The binder covers a mostly helical surface of a HEAT repeat domain-containing protein from Paenibacillus, where aromatic side chains lie among many acidic ones. It is a 64-residue minibinder that meets this surface with two helices. All structures and outcomes here come from computational prediction, so real binding may differ.

Target: MDSQPGSSVTYTEQHMELVRQGLRAIREYWQGANTVEKRSLLFCLDRYLDPYFGYELSFKEELIQLLERELFGCNVQIVKEDILQLLSEYASDRLDYLAEHLMDMDPELLPDAIYALGLTFNAAYLPIVTRFEQHEQPVVRAAATQALIELGRKQE

Starting binder: MNREEGIRVYAEIKARFGEYAERMKELIARSGGEERERLKAILDEAWIRYKHTLSDIYHNYRRR

The predicted pose of the binder on its target:
């Protein structure tokens, strides 16, 4: 089965086997993968992370950390957008690496990264998100305001 | 689609799929054998289409 770009991204039994093999296999595949292959693997990971299917990945925390680091690596924007979508859906309450490096986020991804921190509902991220409340770009300010509400800040 | 509308549509699609998936899970729970596997395959394909839709919306409104 061939991988395809855009909204028709698919994955194969080979991708499912990589995920079943574990984080080392995922990391090795990722390092040699092109954009389409990375997007296919991320879509396969969406299946294994979705509670709807009931999988229990023993390496989920480490996988989330890998994805956070890849946001700051050499990936094209569409791959980073896919990563942020997964983090927003599945990171639960911890995105420490993203929060620590938020000041270094690509500007076009910054609103989405701030939204992802808001969806953790983790009050520990209030200080870093607050720093963006007066950002020069309106879309960043809006993302920060929304995230602060979700993180538990009372607005006057 | 603007960002506010995109966020709303994204949430609406998740809610509709959730309702559909709960109905399908109930049918699957009452079924067995080949029928159970057939219903699971149908739900798997619906999940794929649902995720493609969410991905399209996410990339559209988040790229403002």
């Amino acid at each position: 089965m061939d991988s395809q770009p855009g909204s028709s991204v698919t994955y194969t039994e080979q991708h499912m086997e990589l995920v079943r093999q574990g984080l080392r296999a995922i990391r090795e595949y990722w390092q040699g993968a092109n954009t389409v292959e990375k997007r296919s693997l991320l879509f396969c990971l969406d299946r294994y992370l979705d509670p709807y299917f009931g999988y229990e990945l023993s390496f989920k925390e480490e996988l989330i950390q890998l994805l956070e680091r890849e946001l700051f690596g050499c990936n094209v924007q569409i791959v980073k957008e896919d990563i942020l979508q997964l983090l927003s859906e599945y990171a639960s309450d911890r995105l420490d690496y993203l929060a620590e490096h938020l000041m270094d986020m690509d500007p076009e991804l910054l609103p989405d990264a701030i939204y992802a921190l808001g969806l953790t509902f983790n009050a520990a991220y209030l200080p870093i998100v607050t720093r963006f409340e007066q950002h020069e770009q309106p879309v960043v300010r809006a993302a920060a305001t929304q995230a602060l509400i979700e993180l538990g800040r009372k607005q006057e | 689609m603007n960002r506010e509308e995109g966020i709303r549509v994204y949430a609406e699609i998740k809610a509709r799929f959730g309702e559909y998936a709960e109905r399908m899970k109930e049918l699957i729970a009452r079924s067995g054998g080949e029928e159970r596997e057939r219903l699971k395959a149908i739900l798997d394909e619906a999940w794929i289409r649902y995720k493609h839709t969410l991905s399209d919306i996410y990339h559209n409104y988040r790229r403002r």

Each round mutates the working design, the best so far, and is compared with it.

What does Y58→W do on the binder's second helix? It brings a large predicted gain and enters the working design. Tyrosine rested against the target's E81 and Q85. Tryptophan keeps both, reaches L84 and D112, and hydrogen-bonds to the E81 backbone, suggesting that its broader ring and NH both suit the site.

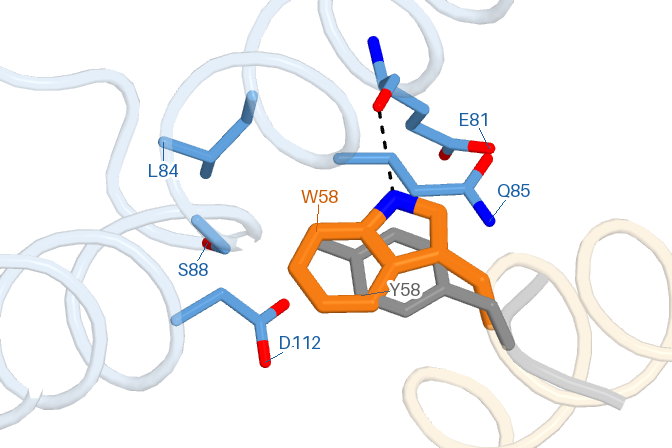
Y58→W beside the target's E81, L84, Q85 and D112, with the old side chain gray, the new one orange and target residues blue. The close-ups each come from a single predicted structure, whose polar contacts are dashed; the discussion ignores those that don't recur across predictions.

How about R63→T, in the binder's tail? The change is computed to be neutral and is not kept. Neither side chain holds a steady target contact here, although the binder's H59 picks up a hydrogen bond to the target's R39.

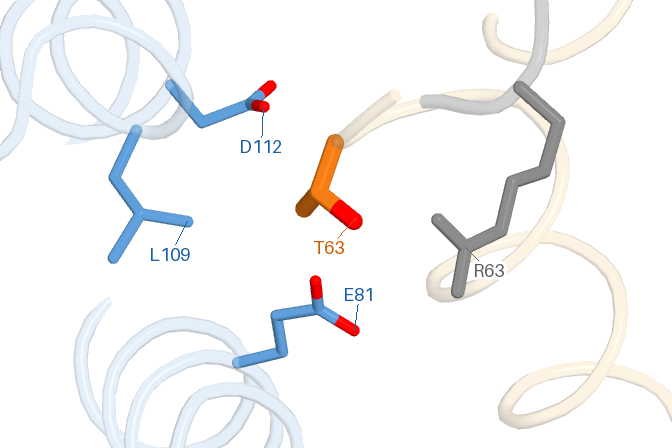
R63→T near the target's E81, L109 and D112, with the old binder overlaid on the new pose.

What happens with K25→I on the first helix? The prediction is essentially unchanged, so lysine stays. Both residues lie against the target's Y52, and lysine's additional hydrogen bond to that residue's backbone appears dispensable.

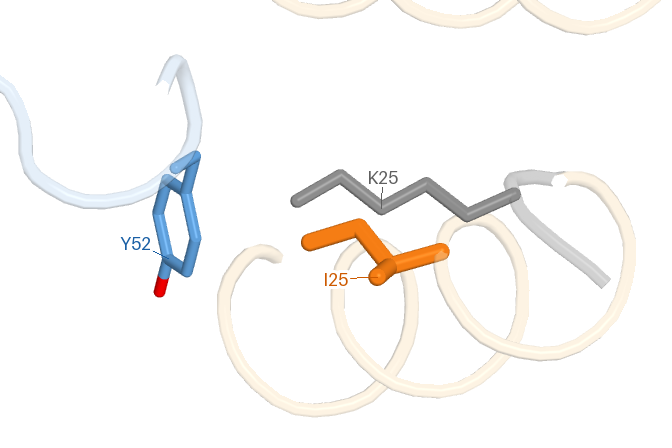
K25→I beside the target's Y52.

What does W58→R do? It gives a large predicted loss, with no reliable binding pose. A positive charge might seem suited to the target's E81 and D112, but flexible arginine probably cannot replace the ring's packing against L84 and Q85.

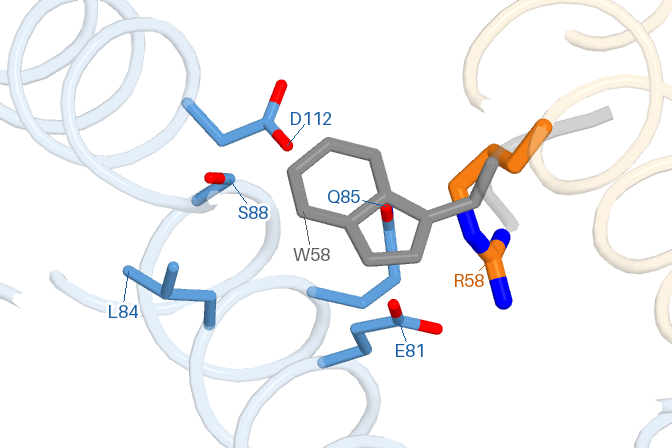
W58→R with the target's E81, L84, Q85 and D112.

How do A21→F, L43→G, W47→V and H59→K fare together? They are computed to be strongly unfavorable. The binder's F21 still meets the target's Y52, but G43 loses it. V47 retains only the target's F53 from tryptophan's broad footprint, dropping the hydrogen bond to D50. K59 pairs with the target's D82 but approaches the similarly charged R39, and the binder's W58 loses its backbone hydrogen bond. No single mutation can be blamed.

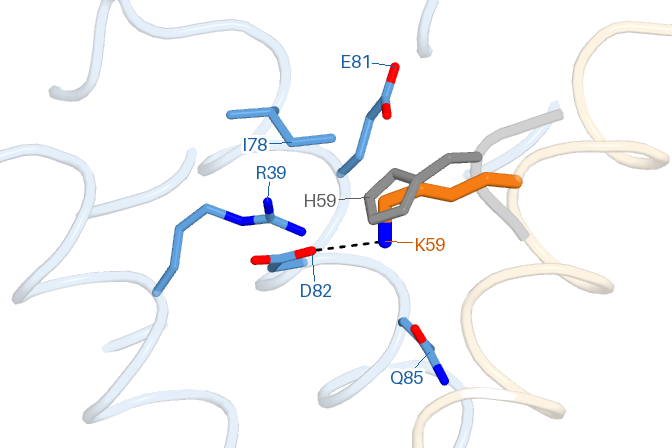
H59→K among the target's R39, I78, E81 and D82.

And H59→Y alone? The result is a large predicted loss. Histidine sits against the target's I78, E81 and D82 and hydrogen-bonds to both acids, while tyrosine keeps only I78. The compact ring, with its two nitrogens, seems a better match for this polar site.

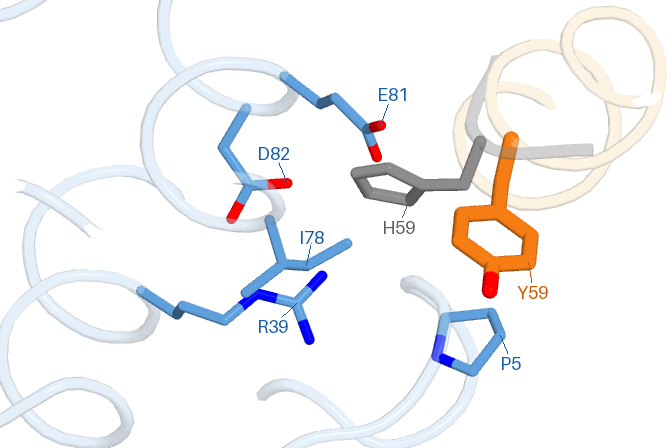
H59→Y near the target's I78, E81 and D82.

What comes of K51→E, midway along the second helix? It is computed to be highly unfavorable, and the binder finds no convincing placement. Lysine lay against the target's F43, formed salt bridges with D46 and D50, and hydrogen-bonded to Y90. Glutamate would presumably be repelled by those acids.

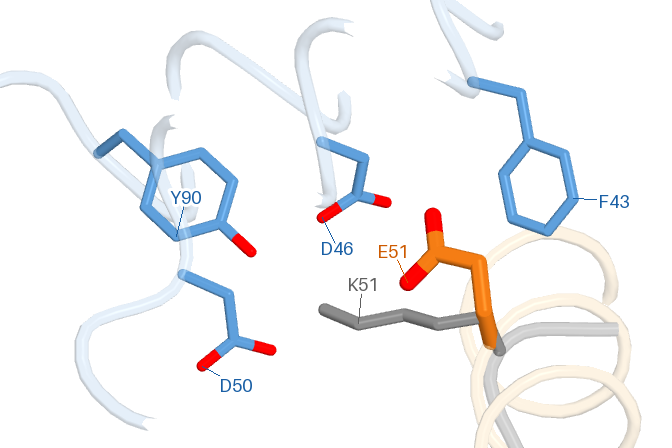
K51→E overlaid on the earlier pose, with the target's F43, D46, D50 and Y90.

How does R62→I fare, at the end of that helix? A large predicted loss follows, leaving the pose uncertain. Arginine touched the target's L109 and formed salt bridges with E81 and D112. Isoleucine is shorter and uncharged, which likely leaves it poorly matched to both acids.

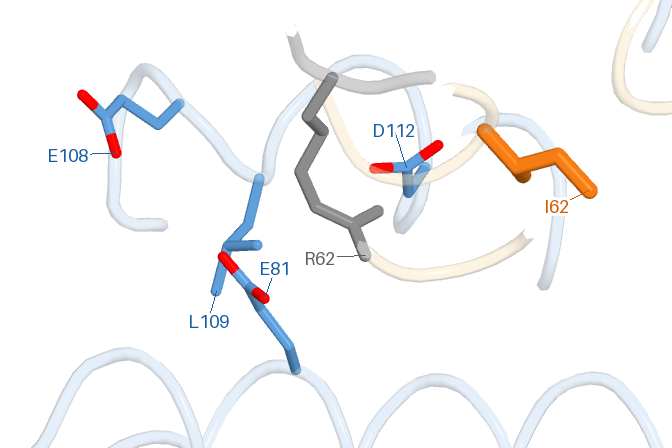
R62→I overlaid on the earlier pose, with the target's E81, L109 and D112.

What about combining L43→R, H52→I, L54→F and H59→L? The set is computed to be very unfavorable. The binder's R43 reaches the target's Y52 and F53 but puts positive charge near R47. I52 gives up histidine's hydrogen bonds to the target's S7 and V9 backbone, and L59 gives up those to E81 and D82. F54 gains contact with the target's E89, while the binder's Y10 and K25 each lose a hydrogen bond. Several of these changes could contribute.

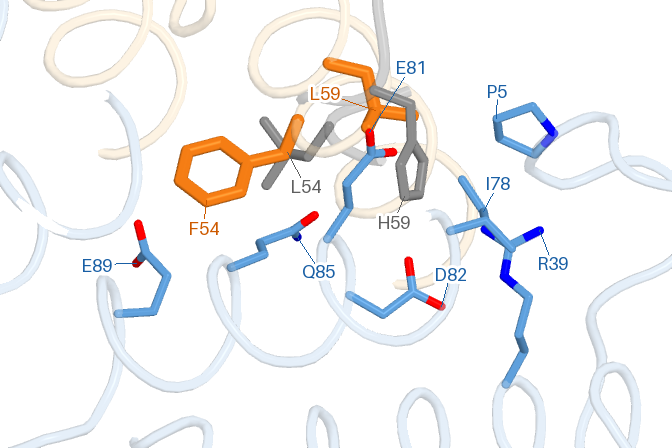
H59→L and L54→F with the target's I78, E81, D82, Q85 and E89.

What is the effect of R3→L, Y10→M, A21→D and H52→D? Together they produce a large predicted loss and no dependable pose. Previously, the binder's R3 paired with the target's D112, Y10 hydrogen-bonded to Q85 and E89, A21 touched Y52, and H52 bonded to the S7 and V9 backbone. Removing polar partners while adding acids near an acidic surface is a plausible cause, though the effects cannot be separated.

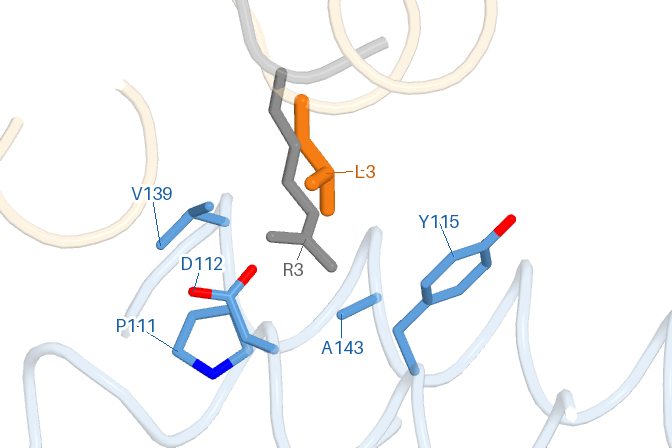
R3→L overlaid on the earlier pose, with the target's P111, D112 and V139.

What does Y50→R do on the second helix? It is computed to be strongly unfavorable, with no settled pose. The binder's tyrosine only grazed the target's D50, so contacts don't explain the result. The ring may help support the binder's own fold.

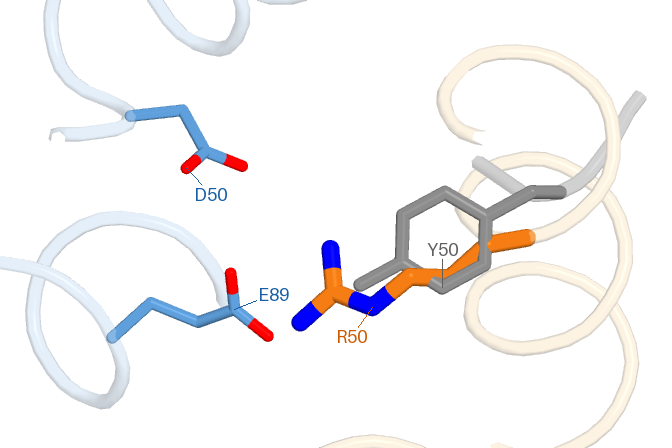
Y50→R near the target's D50 and E89.

How does W58→L compare? It yields a large predicted loss and no trustworthy pose. Leucine is hydrophobic, but lacks tryptophan's breadth and its hydrogen bond to the target's E81 backbone. Taken with tyrosine and arginine, this suggests the site favors a large aromatic ring.

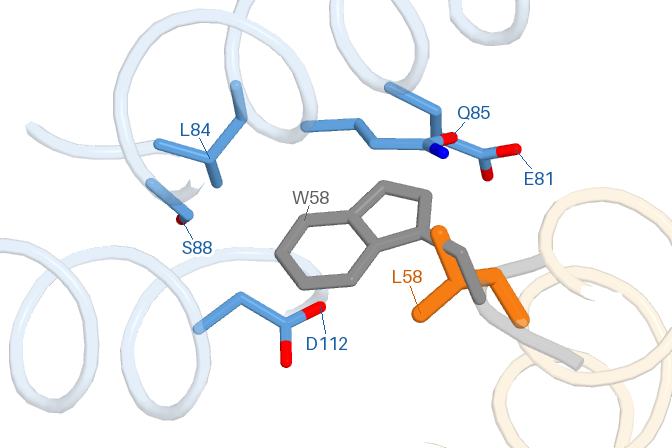
W58→L beside the target's E81, L84, Q85 and D112.

What happens with K51→Y? The predicted loss is large, and the binder shifts to a different pose. Tyrosine leaves lysine's site by the target's D46 and D50, instead hydrogen-bonding to D112 and touching Y115, A142, A143 and Q146. As with glutamate, losing the positive charge probably removes an anchor.

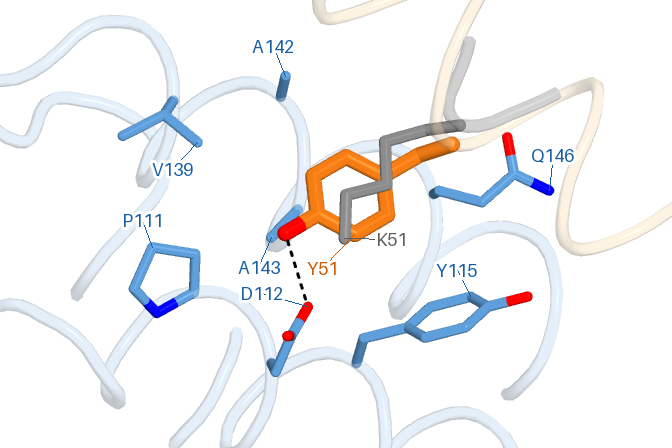
K51→Y with the target's D112, Y115, A142, A143 and Q146, the old binder overlaid on the new pose.

And L43→F, early in the second helix? This is a predicted gain, and it joins W58 in the working design. Leucine touched only the target's Y52, whereas phenylalanine meets both Y52 and F53. The added aromatic packing seems to outweigh the binder's K25 losing contact with that tyrosine.

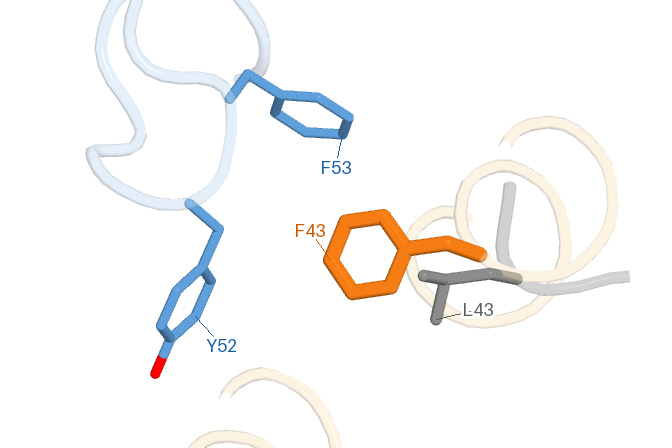
L43→F beside the target's Y52 and F53.

How do W47→I, H52→W, W58→T and H59→N perform together? They are computed to be highly unfavorable, and no clear pose emerges. All four original rings both packed and hydrogen-bonded, with bonds to the target's D50, the V9 backbone, the E81 backbone and the E81/D82 pair, respectively. Replacing them all likely disrupts much of the interface.

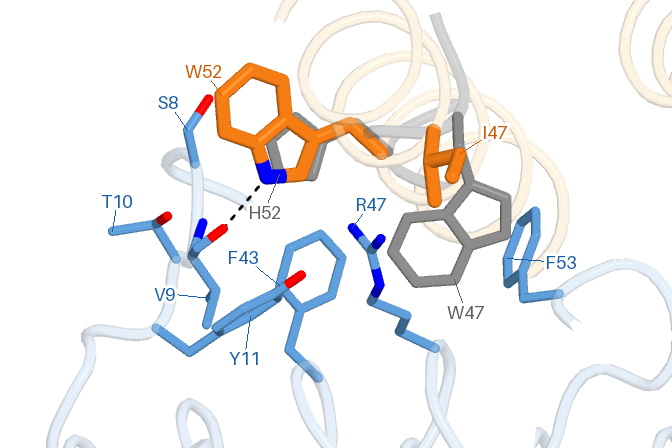
W47→I and H52→W with the target's V9, F43, R47 and F53.

What follows from R3→N, H52→Y, L54→S and Y61→K? The outcome is a large predicted loss, without a credible pose. The binder's R3 had a salt bridge to the target's D112, and H52 met S8, V9 and F43. L54 merely brushed the target's Q85, and Y61 had no lasting contact. The first two mutations are the likelier causes, but neither is isolated.

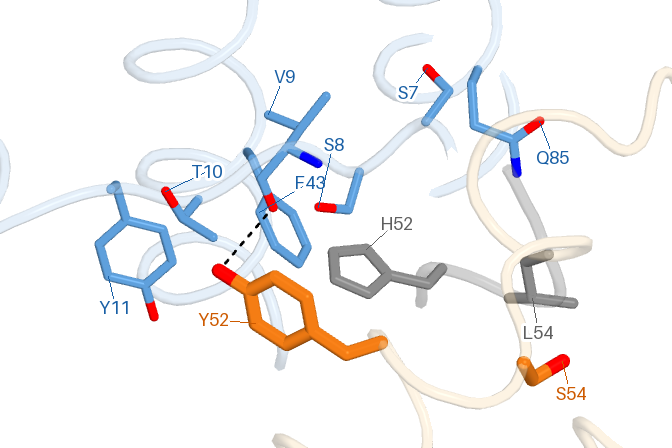
H52→Y and L54→S with the target's S8, V9, F43 and Q85.

What do E4→A, K25→L, R30→A and D44→L do together? They are computed to be favorable and are carried forward. The binder's positions 4 and 30 make no steady target contact before or after. L25 restores contact with the target's Y52, and L44 trades a salt bridge with the target's R47 for packing against R47 and F53. The binder's R63 also loses a salt bridge to the target's E81. Better hydrophobic coverage may explain the gain, although no single mutation can be credited.

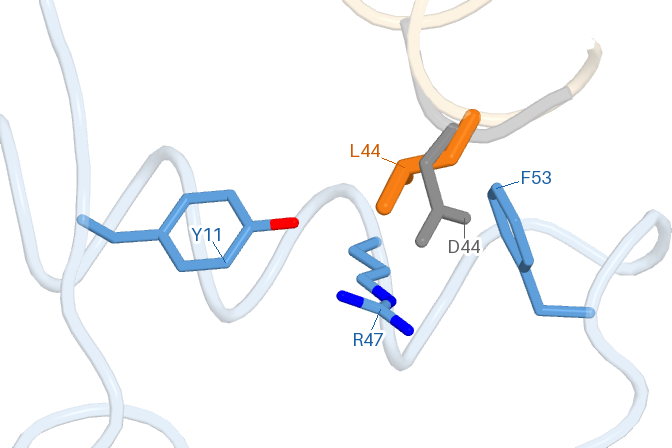
D44→L with the target's Y11, R47 and F53.

The best design overall carries E4→A, K25→L, R30→A, L43→F, D44→L and Y58→W. It shows a large predicted gain over the start, with a confidently modelled interface.

Final binder: MNRAEGIRVYAEIKARFGEYAERMLELIAASGGEERERLKAIFLEAWIRYKHTLSDIWHNYRRR

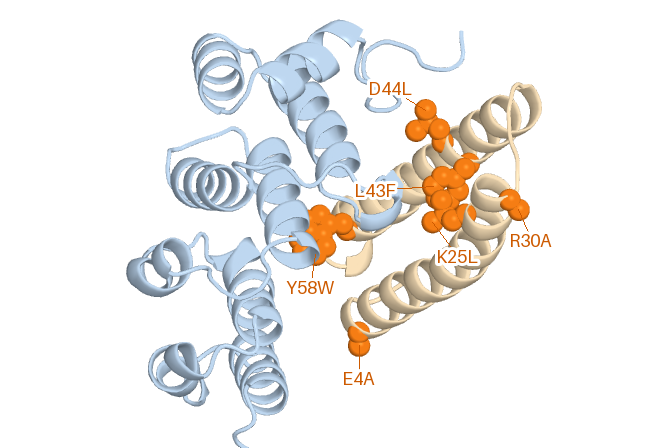
The final complex, with the target pale blue, the binder pale orange and side chains that differ from the start as orange spheres.

The predictions favor aromatic and hydrophobic side chains around the target's Y52 and F53: phenylalanine at binder position 43, supported by F17, A21, L25 and L44. They favor tryptophan at 58, over the target's E81, L84 and Q85. The target's acids call for positive or hydrogen-bonding partners, with the binder's K51 facing D46 and D50, H59 facing E81 and D82, and R62 facing D112.

The binder's W47 and H52 both cover the target's F43 while making hydrogen bonds, and its R3, Y10 and K14 add polar contacts. These look worth keeping, though none was changed alone. The predictions argue against removing the positive charge at binder position 51 or 62, giving up the large ring at 58, putting tyrosine at 59, or replacing the binder's Y50 with arginine, however slight its contact appears.